Student: The target is a bacterial arsenate reductase: MALTFYWYPKCGTCRKAKKWLDEHEIAYEAVHIVENPPSKAQLKDYYEKSGLEIKKLFNTSGQKYRELGLKDKIPALSEDELLEMLASDGMLIKRPILAGDAFALFGFNEEDYEKNL

The starting nanobody, numbered sequentially along its chain, is: EVQLVESGGGQVETGGSLRLSCQASGSSSDNSIRAWFRQRPGKEREFVATIFLRTDATTYGSSVKGRFTISRDNAKSTVYLQMNSLKPEDTAVYYCYAFPDGEASWGQGTQVTVSS

Computed backbone of the complex, before any changes:
Amino acid sequence: MALTFYWYPKCGTCRKAKKWLDEHEIAYEAVHIVENPPSKAQLKDYYEKSGLEIKKLFNTSGQKYRELGLKDKIPALSEDELLEMLASDGMLIKRPILAGDAFALFGFNEEDYEKNL
Amino acid sequence: EVQLVESGGGQVETGGSLRLSCQASGSSSDNSIRAWFRQRPGKEREFVATIFLRTDATTYGSSVKGRFTISRDNAKSTVYLQMNSLKPEDTAVYYCYAFPDGEASWGQGTQVTVSS
């Protein structure tokens, strides 16, 4: 099973993660997170495999996050509603995502990549 | 290469418990995640539980959360799946999974049958 790497090429963190994967000869399929965002069903799967609180799936430094006032709204919304929102706009999703069979990593942490790969 | 061998499957009544074991052998067994998957009759293989070996963090599929517990014993290179409150819907072949060095490794599977 190949890994799926959702990224935004203009994002510096995404480029660091991609460089790490390439240098370590890790096989993956790259997917542009804005042009081809993961579906709601895929996001639910990745969320469950990540072990993260759902708020950690959001790109909190993004303009869209701030414009929608999501910091204050997330506690009042269900997980289903939040997953739907993430699926509707790839700019809201924390990137990169590295998704495998048994795990999903959001953002880039070199230690986590080393431990899991 | 990591080789995975499952054990502990069998037949149990609804509401019962079983503990599956997965023993790993080969290189890099301490540097990867371990997981359990299952394949129910006529269904695709599905995620059950993961343990991250460095931190002992665990995650669970929604259908088993609260009933199943993944754990490990590093001294024995073994990962366990404690299955409580079993239902007929848990009947499946259970597979152990590891991801050493960026490639998936699977066990041969062990049958669990939950009778009503």
């Amino acid at each position: 099973m190949a890994l799926t790497f959702y990224w935004y090429p203009k994002c510096g963190t995404c480029r660091k993660a991609k460089k790490w994967l390439d240098e370590h000869e890790i096989a993956y399929e790259a997917v542009h997170i804005v042009e081809n965002p993961p579906s709601k069903a895929q996001l639910k799967d990745y969320y469950e495999k990540s072990g993260l609180e759902i708020k950690k799936l959001f790109n909190t430094s993004g303009q869209k996050y701030r414009e929608l006032g999501l910091k204050d709204k997330i506690p009042a919304l269900s997980e289903d509603e939040l997953l739907e929102m993430l699926a509707s706009d790839g700019m809201l999703i924390k990137r990169p995502i590295l998704a495998g069979d048994a795990f999903a990593l959001f953002g880039f942490n070199e230690e986590d990549y080393e431990k899991n790969l | 290469e990591v080789q995975l061998v499952e054990s502990g499957g069998g037949q149990v009544e609804t509401g019962g418990s079983l503990r599956l074991s997965c023993q790993a052998s080969g290189s890099s067994s301490d540097n990867s995640i371990r997981a359990w998957f299952r394949q129910r009759p006529g269904k695709e293989r599905e995620f059950v539980a993961t343990i991250f070996l460095r931190t002992d963090a665990t995650t669970y599929g929604s259908s088993v959360k609260g009933r199943f517990t993944i754990s490990r014993d590093n001294a024995k290179s073994t990962v366990y799946l404690q299955m409580n409150s079993l239902k007929p819907e848990d009947t499946a072949v259970y597979y152990c999974y590891a991801f050493p060095d960026g490639e998936a490794s699977w066990g041969q599977g062990t049958q669990v049958t939950v009778s009503s």

Tutor: All structures here are computed, and each change in binding reflects how a structure prediction model rates that variant's interface, not a measurement.

Student: The first trial is F52D in the binder's CDR2, where the phenylalanine rests against the target's F103 and N116. What happens?

Tutor: It is predicted to weaken binding greatly, and no reliable pose emerges. Aspartate is short and charged, so it probably cannot cover the target's F103 as a ring does.

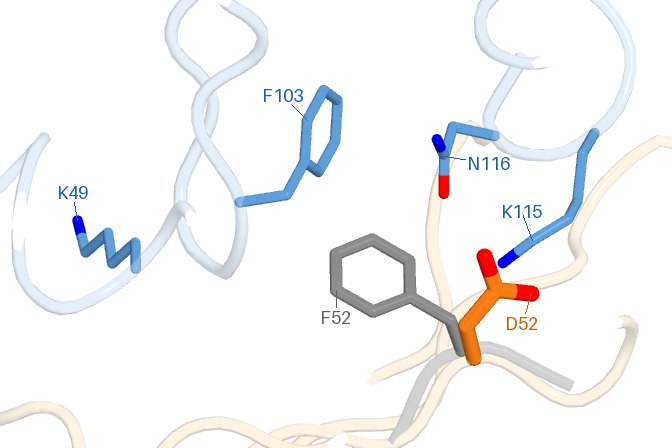
F52D overlaid on the parent's pose near the target's F103 and N116, with the old side chain gray, the new one orange and target residues blue. Each close-up shows one of several predicted models, with close polar atoms joined by dashes; the text goes by what most predictions agree on, which may be fewer bonds.

Student: What about F99Y in CDR3? That ring lies against the target's L3 and F103.

Tutor: It scores far below the parent, with no dependable placement. Only a hydroxyl is added, which suggests that this greasy patch has little room for a polar tip.

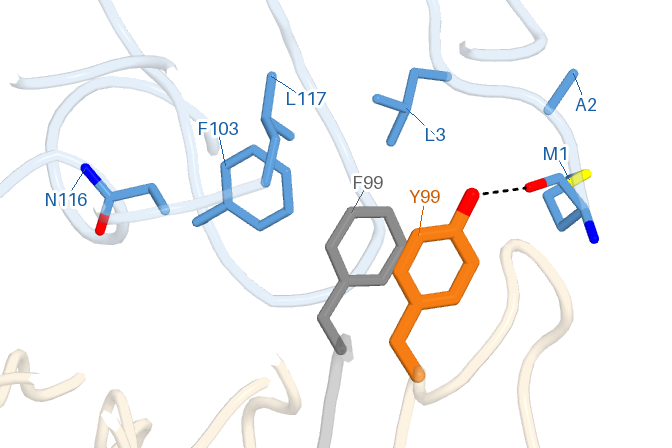
F99Y with the target's L3, F103, N116 and L117.

Student: S32K changes a CDR1 serine that just grazes the target's K115.

Tutor: Predicted binding is improved, and this becomes the parent. The lysine lies along the target's N116 and L117 and hydrogen bonds to the L117 backbone. Its length likely lets it reach the end of the target chain, which serine cannot.

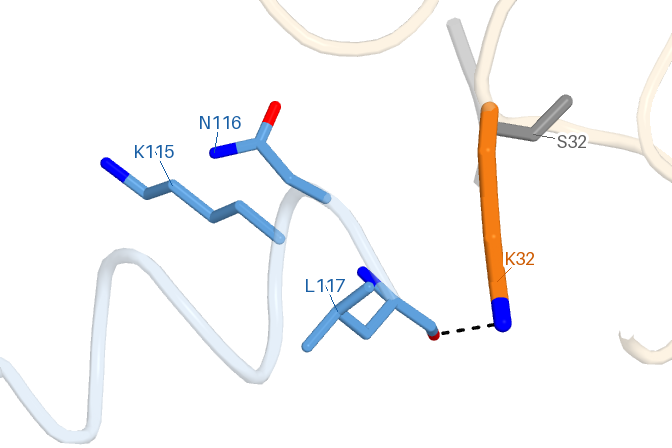
S32K with the target's K115, N116 and L117.

Student: Y97 in CDR3 contacts the target's D101 and A102 and hydrogen bonds to that D101. How does Y97V fare?

Tutor: Predicted affinity decreases sharply, and the binder has no convincing position. Valine lacks both the broad ring and the hydroxyl, so it presumably falls short of that target loop.

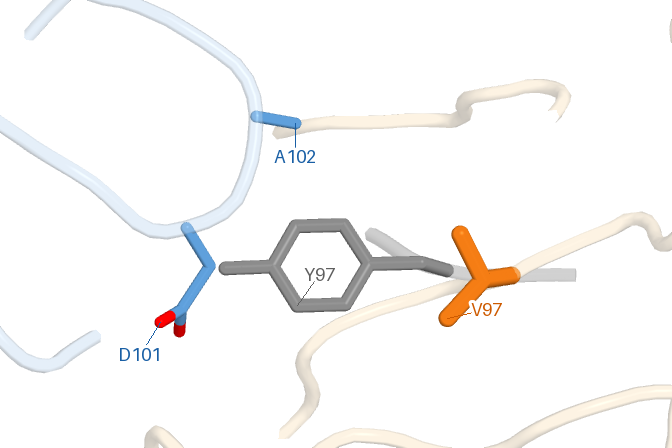
Y97V with the target's D101 and A102.

Student: And Y97R, replacing the same tyrosine beside the target's D101?

Tutor: This too is predicted to be very harmful, leaving the pose uncertain. Arginine could in principle pair with aspartate, but the two replacements together suggest that the ring's shape matters, and that opposite charge is no substitute.

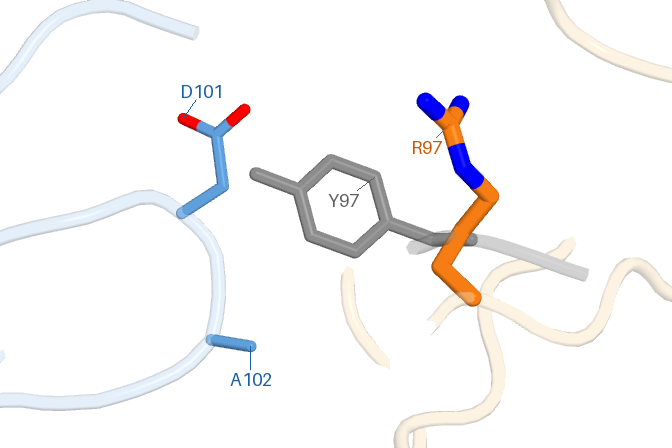
Y97R with the target's D101 and A102.

Student: T50I replaces a CDR2 threonine that hydrogen bonds to the backbone of the target's A102.

Tutor: The variant scores far below the parent and has no trustworthy pose. Isoleucine is bulkier and cannot make that bond, and either difference could be responsible.

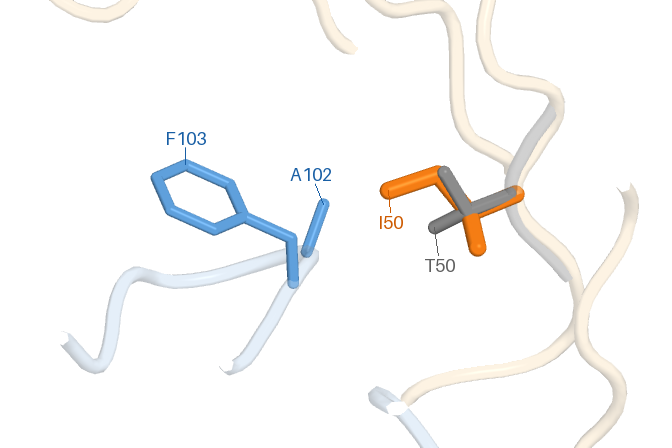
T50I overlaid on the parent's pose, with the target's A102 and F103.

Student: A35 in CDR1 only brushes the target's A102. What does A35M do?

Tutor: Predicted binding is greatly reduced, with no settled complex. A light contact need not mean spare room, and methionine may crowd the target loop or the binder's own neighboring side chains.

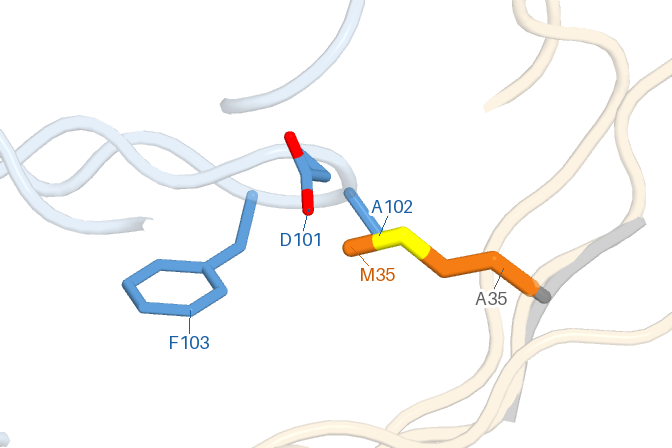
A35M overlaid on the parent's pose, with the target's D101, A102 and F103.

Student: T50S returns to the threonine bonded to the target's A102 backbone, this time keeping a hydroxyl.

Tutor: It is predicted to weaken binding severely, and again the pose is unreliable. A hydroxyl alone is evidently not enough. Since isoleucine also scores poorly, the site may need threonine's exact shape, with the methyl helping to hold the hydroxyl in place.

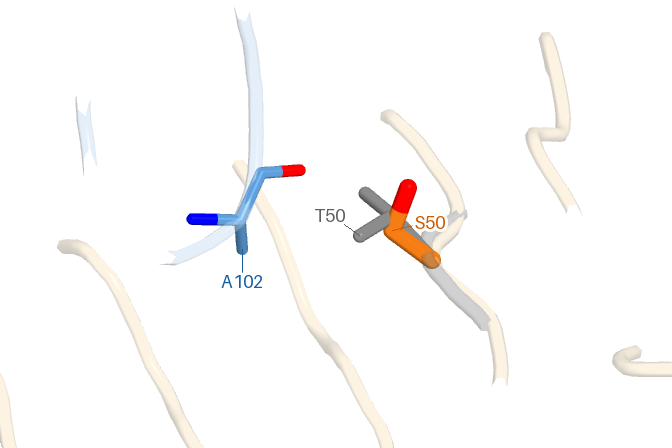
T50S overlaid on the parent's pose, with the target's A102.

Student: How about F52W, at the ring touching the target's F103 and N116?

Tutor: Predicted affinity increases, so the replacement joins S32K in the parent. Tryptophan stays against the target's F103 and hydrogen bonds to N116. Unlike aspartate, it keeps an aromatic face while offering a polar group, which probably suits these mixed neighbors.

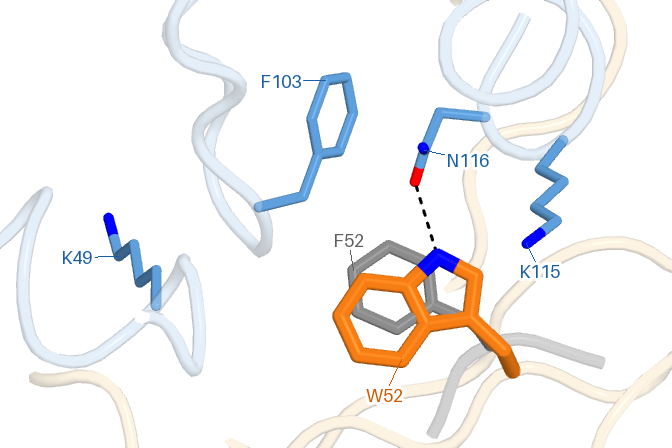
F52W with the target's K49, F103, K115 and N116.

Student: Now I33V, A35V, Y97Q and F99M come together. The binder's I33 lightly touches the target's A102, F103 and N116, and A35 grazes A102. Y97 bonds to the target's D101, while F99 meets A2, L3 and F103.

Tutor: The combination scores far below the parent, without a credible pose. Losing both CDR3 rings is a plausible cause, but no single replacement can be blamed.

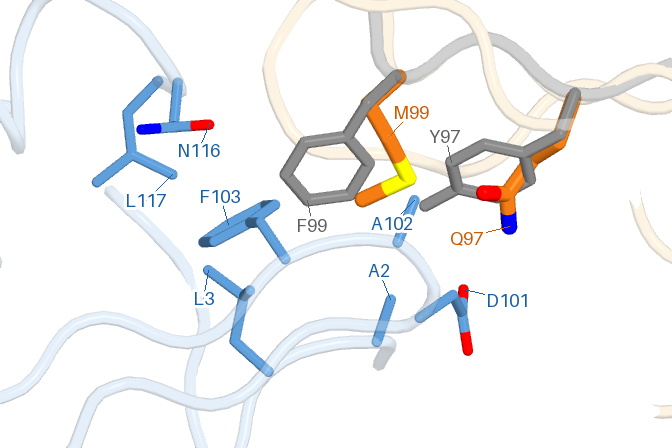
F99M and Y97Q overlaid on the parent's pose, with the target's L3, D101, A102 and F103.

Student: Next are W52I, Y97F, F99Y and G102K. The binder's W52 and F99 contact the target's F103, Y97 bonds to the target's D101, and G102 in CDR3 has no lasting contact.

Tutor: The set is predicted to be very harmful, and the binder cannot be placed with confidence. F99Y already scores poorly alone in the starting design, so this says little about the others, including whether Y97 needs its hydroxyl.

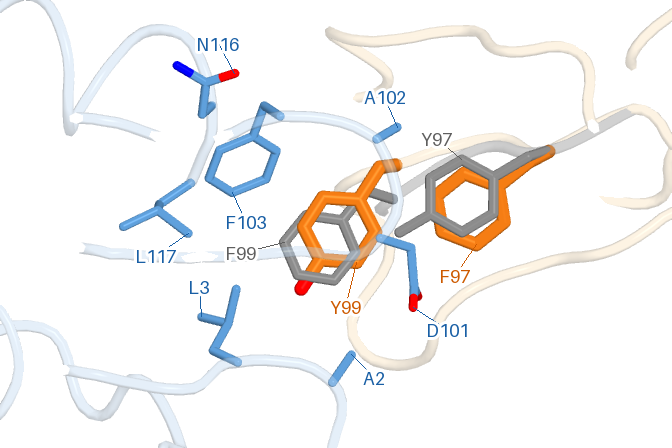
F99Y and Y97F overlaid on the parent's pose, with the target's L3, D101, A102 and F103.

Student: The binder has its own D101, in CDR3, with no consistent target contact. What about D101L?

Tutor: Predicted binding is reduced drastically, and no clear pose remains. The contacts do not explain this, though a change in the loop's shape is possible.

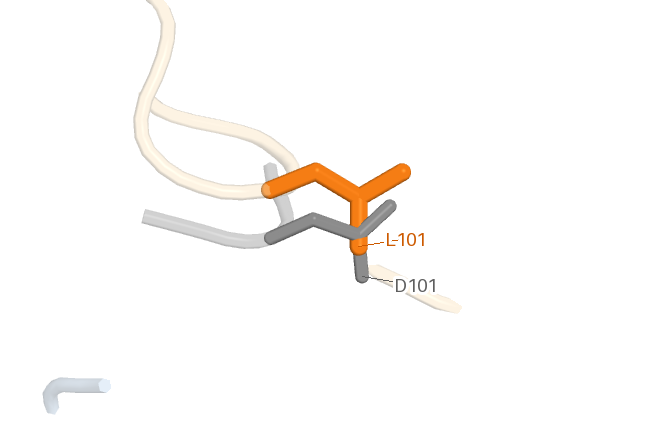
The binder's D101L, with no target residue near enough to draw.

Student: Another trial combines I33Y, A35V, T50D and F99W. The old residues all touch the target's A102 or F103, with T50 bonding to the A102 backbone.

Tutor: It scores far below the parent, and the binder adopts a different pose. Y33 touches the target's K19 and hydrogen bonds to D22, D50 forms a salt bridge with K18, and W99 lies against R15, K16 and K19. V35 has no stable contact. The replacements probably spoil the original fit between them, and attractive contacts elsewhere do not compensate.

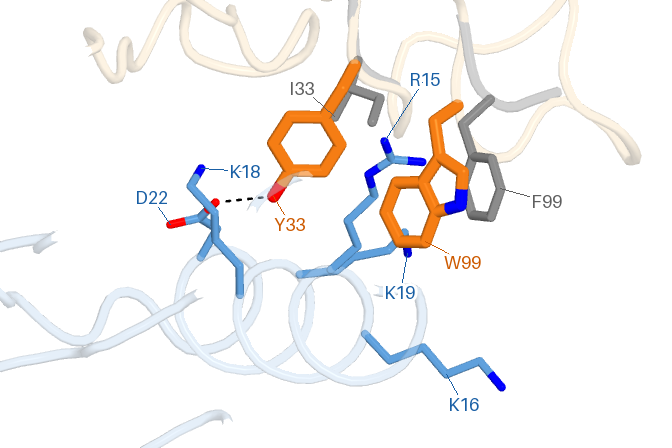
F99W and I33Y with the parent overlaid on the new pose, beside the target's R15, K16, K18, K19 and D22.

Student: What of R54A, Y97H, F99H and A104V? Here the binder's R54 in CDR2 has no regular contact, A104 in CDR3 grazes the target's D101, and Y97 and F99 cover the target's D101, A102, L3 and F103.

Tutor: Predicted affinity decreases steeply, with no reliable arrangement. Histidines are smaller and more polar than the rings they replace and may cover this surface poorly, although their effect is not isolated.

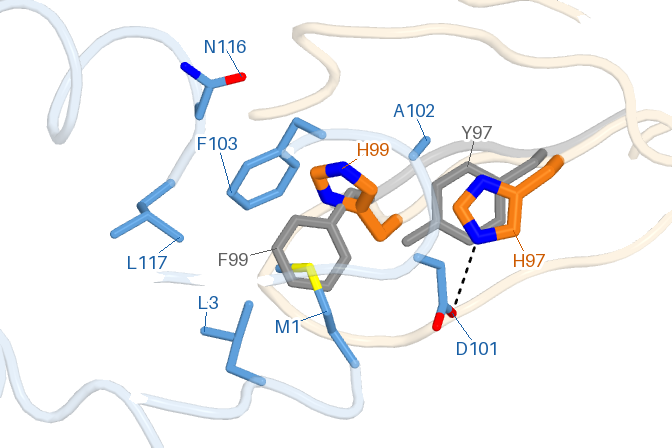
F99H and Y97H with the target's L3, D101, A102 and F103.

Student: A104D changes just that alanine at the edge of the target's D101.

Tutor: It is predicted to weaken binding, so the parent stays. The new aspartate makes no lasting contact. The binder's F99 gains contact with the target's L117, but Y97 loses its hydrogen bond to the target's D101. Repulsion between the aspartates might shift the loop.

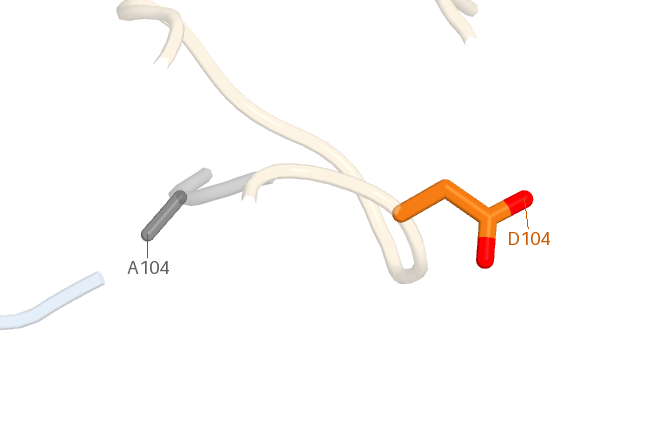
A104D with the parent overlaid on the new pose and no target residue near enough to draw.

Student: Then come W52F, A57Y, P100R and D101L. The binder's W52 touches the target's F103 and bonds to N116, while A57 in CDR2 and P100 and D101 in CDR3 have no steady partners.

Tutor: Predicted binding is improved, and the whole set enters the parent. F52 rests against the target's F103 and N116 again. Y57 lies against the target's G51 and hydrogen bonds to the S50 and G51 backbone, while the binder's T59 gains a bond to the K49 backbone and contact with G51. R100 grazes the target's L117, and L101 nestles against it with a backbone-to-backbone hydrogen bond.

The interface seems to grow on both flanks, but no one replacement can take the credit. D101L scores far below its parent when alone, so its effect apparently depends on its company. Perhaps removing the adjacent proline lets CDR3 reach L117.

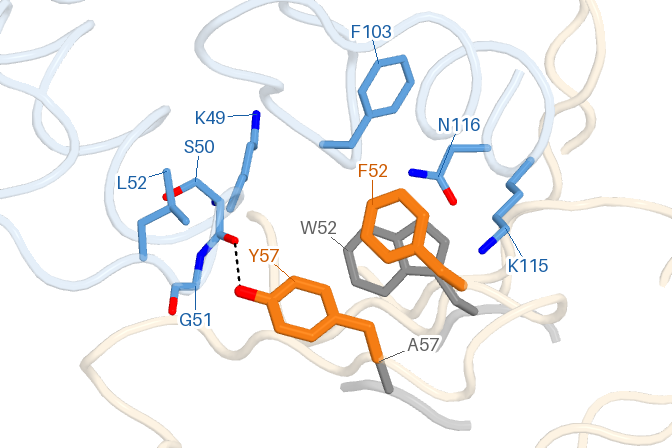
W52F and A57Y with the target's K49, S50, G51, F103 and N116.

Student: In this parent, the binder's I33 sits against the target's F103. What does I33Y do alone?

Tutor: It is predicted to be very harmful, and the pose becomes uncertain. With the binder's F52 and F99 already around the target's F103, another large ring may not fit.

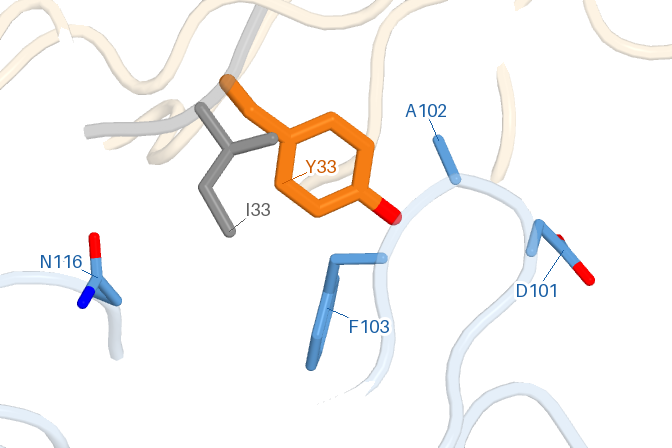
I33Y with the target's D101, A102, F103 and N116.

Student: And A104D in this parent, where the alanine brushes the target's M1 and D101?

Tutor: Predicted binding is essentially unchanged, and the replacement is not kept. The aspartate sits near the like charge of the target's D101. The binder's Y97 again loses its hydrogen bond, and K32 loses contact with the target's K115. The broader interface may absorb these losses, so that Y97 bond does not appear indispensable.

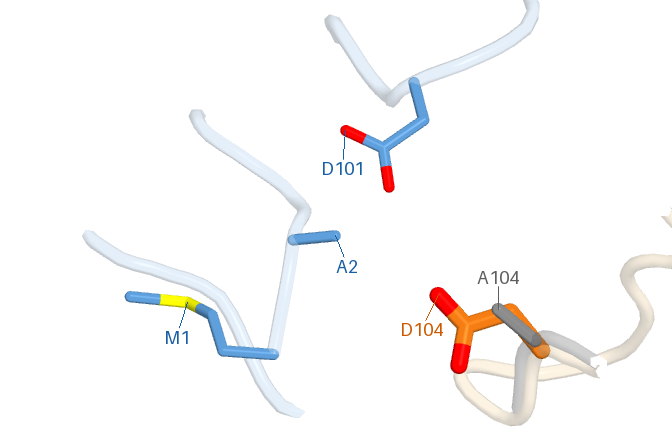
A104D with the target's M1, A2 and D101.

Student: Which design is best overall?

Tutor: The one carrying S32K, A57Y, P100R and D101L, with position 52 back to phenylalanine. It scores far above the start and has a confidently predicted interface: EVQLVESGGGQVETGGSLRLSCQASGSSSDNKIRAWFRQRPGKEREFVATIFLRTDYTTYGSSVKGRFTISRDNAKSTVYLQMNSLKPEDTAVYYCYAFRLGEASWGQGTQVTVSS

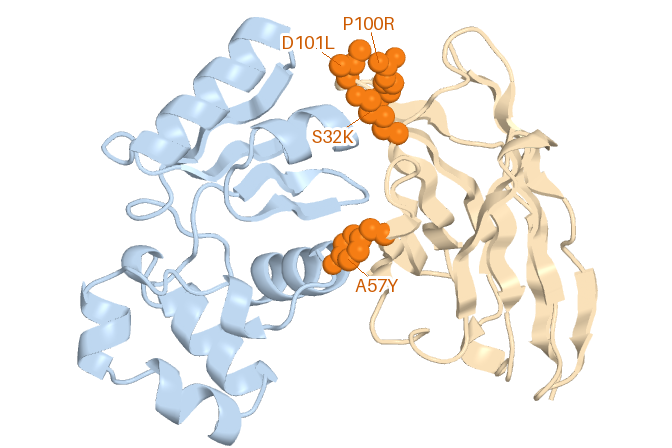
The final complex, with the target pale blue, the binder pale orange and side chains that differ from the start as orange spheres.

Student: So what does this target want from a binder?

Tutor: The predictions favor a close, mostly hydrophobic fit around the target's F103 and the adjoining D101 and A102. On the binder, that means phenylalanine at 99, phenylalanine or tryptophan at 52, isoleucine at 33, tyrosine at 97, threonine at 50 and a small residue at 35. The framework's F37 and F47 add contacts but are untested.

Around that core, they favor reaching the target's exposed backbone. Lysine at binder position 32 reaches the target's C-terminal end. Tyrosine at 57 and T59 engage the target's K49 to G51, and leucine at 101 meets L117, though the replacements at 57, 100 and 101 are supported only as a group that includes the return to F52.

They disfavor charge at binder positions 52 and 97, extra bulk at 33 and 35, and even conservative replacements at 50 and 99. Aspartate at 104, near the target's D101, is at best predicted to be harmless.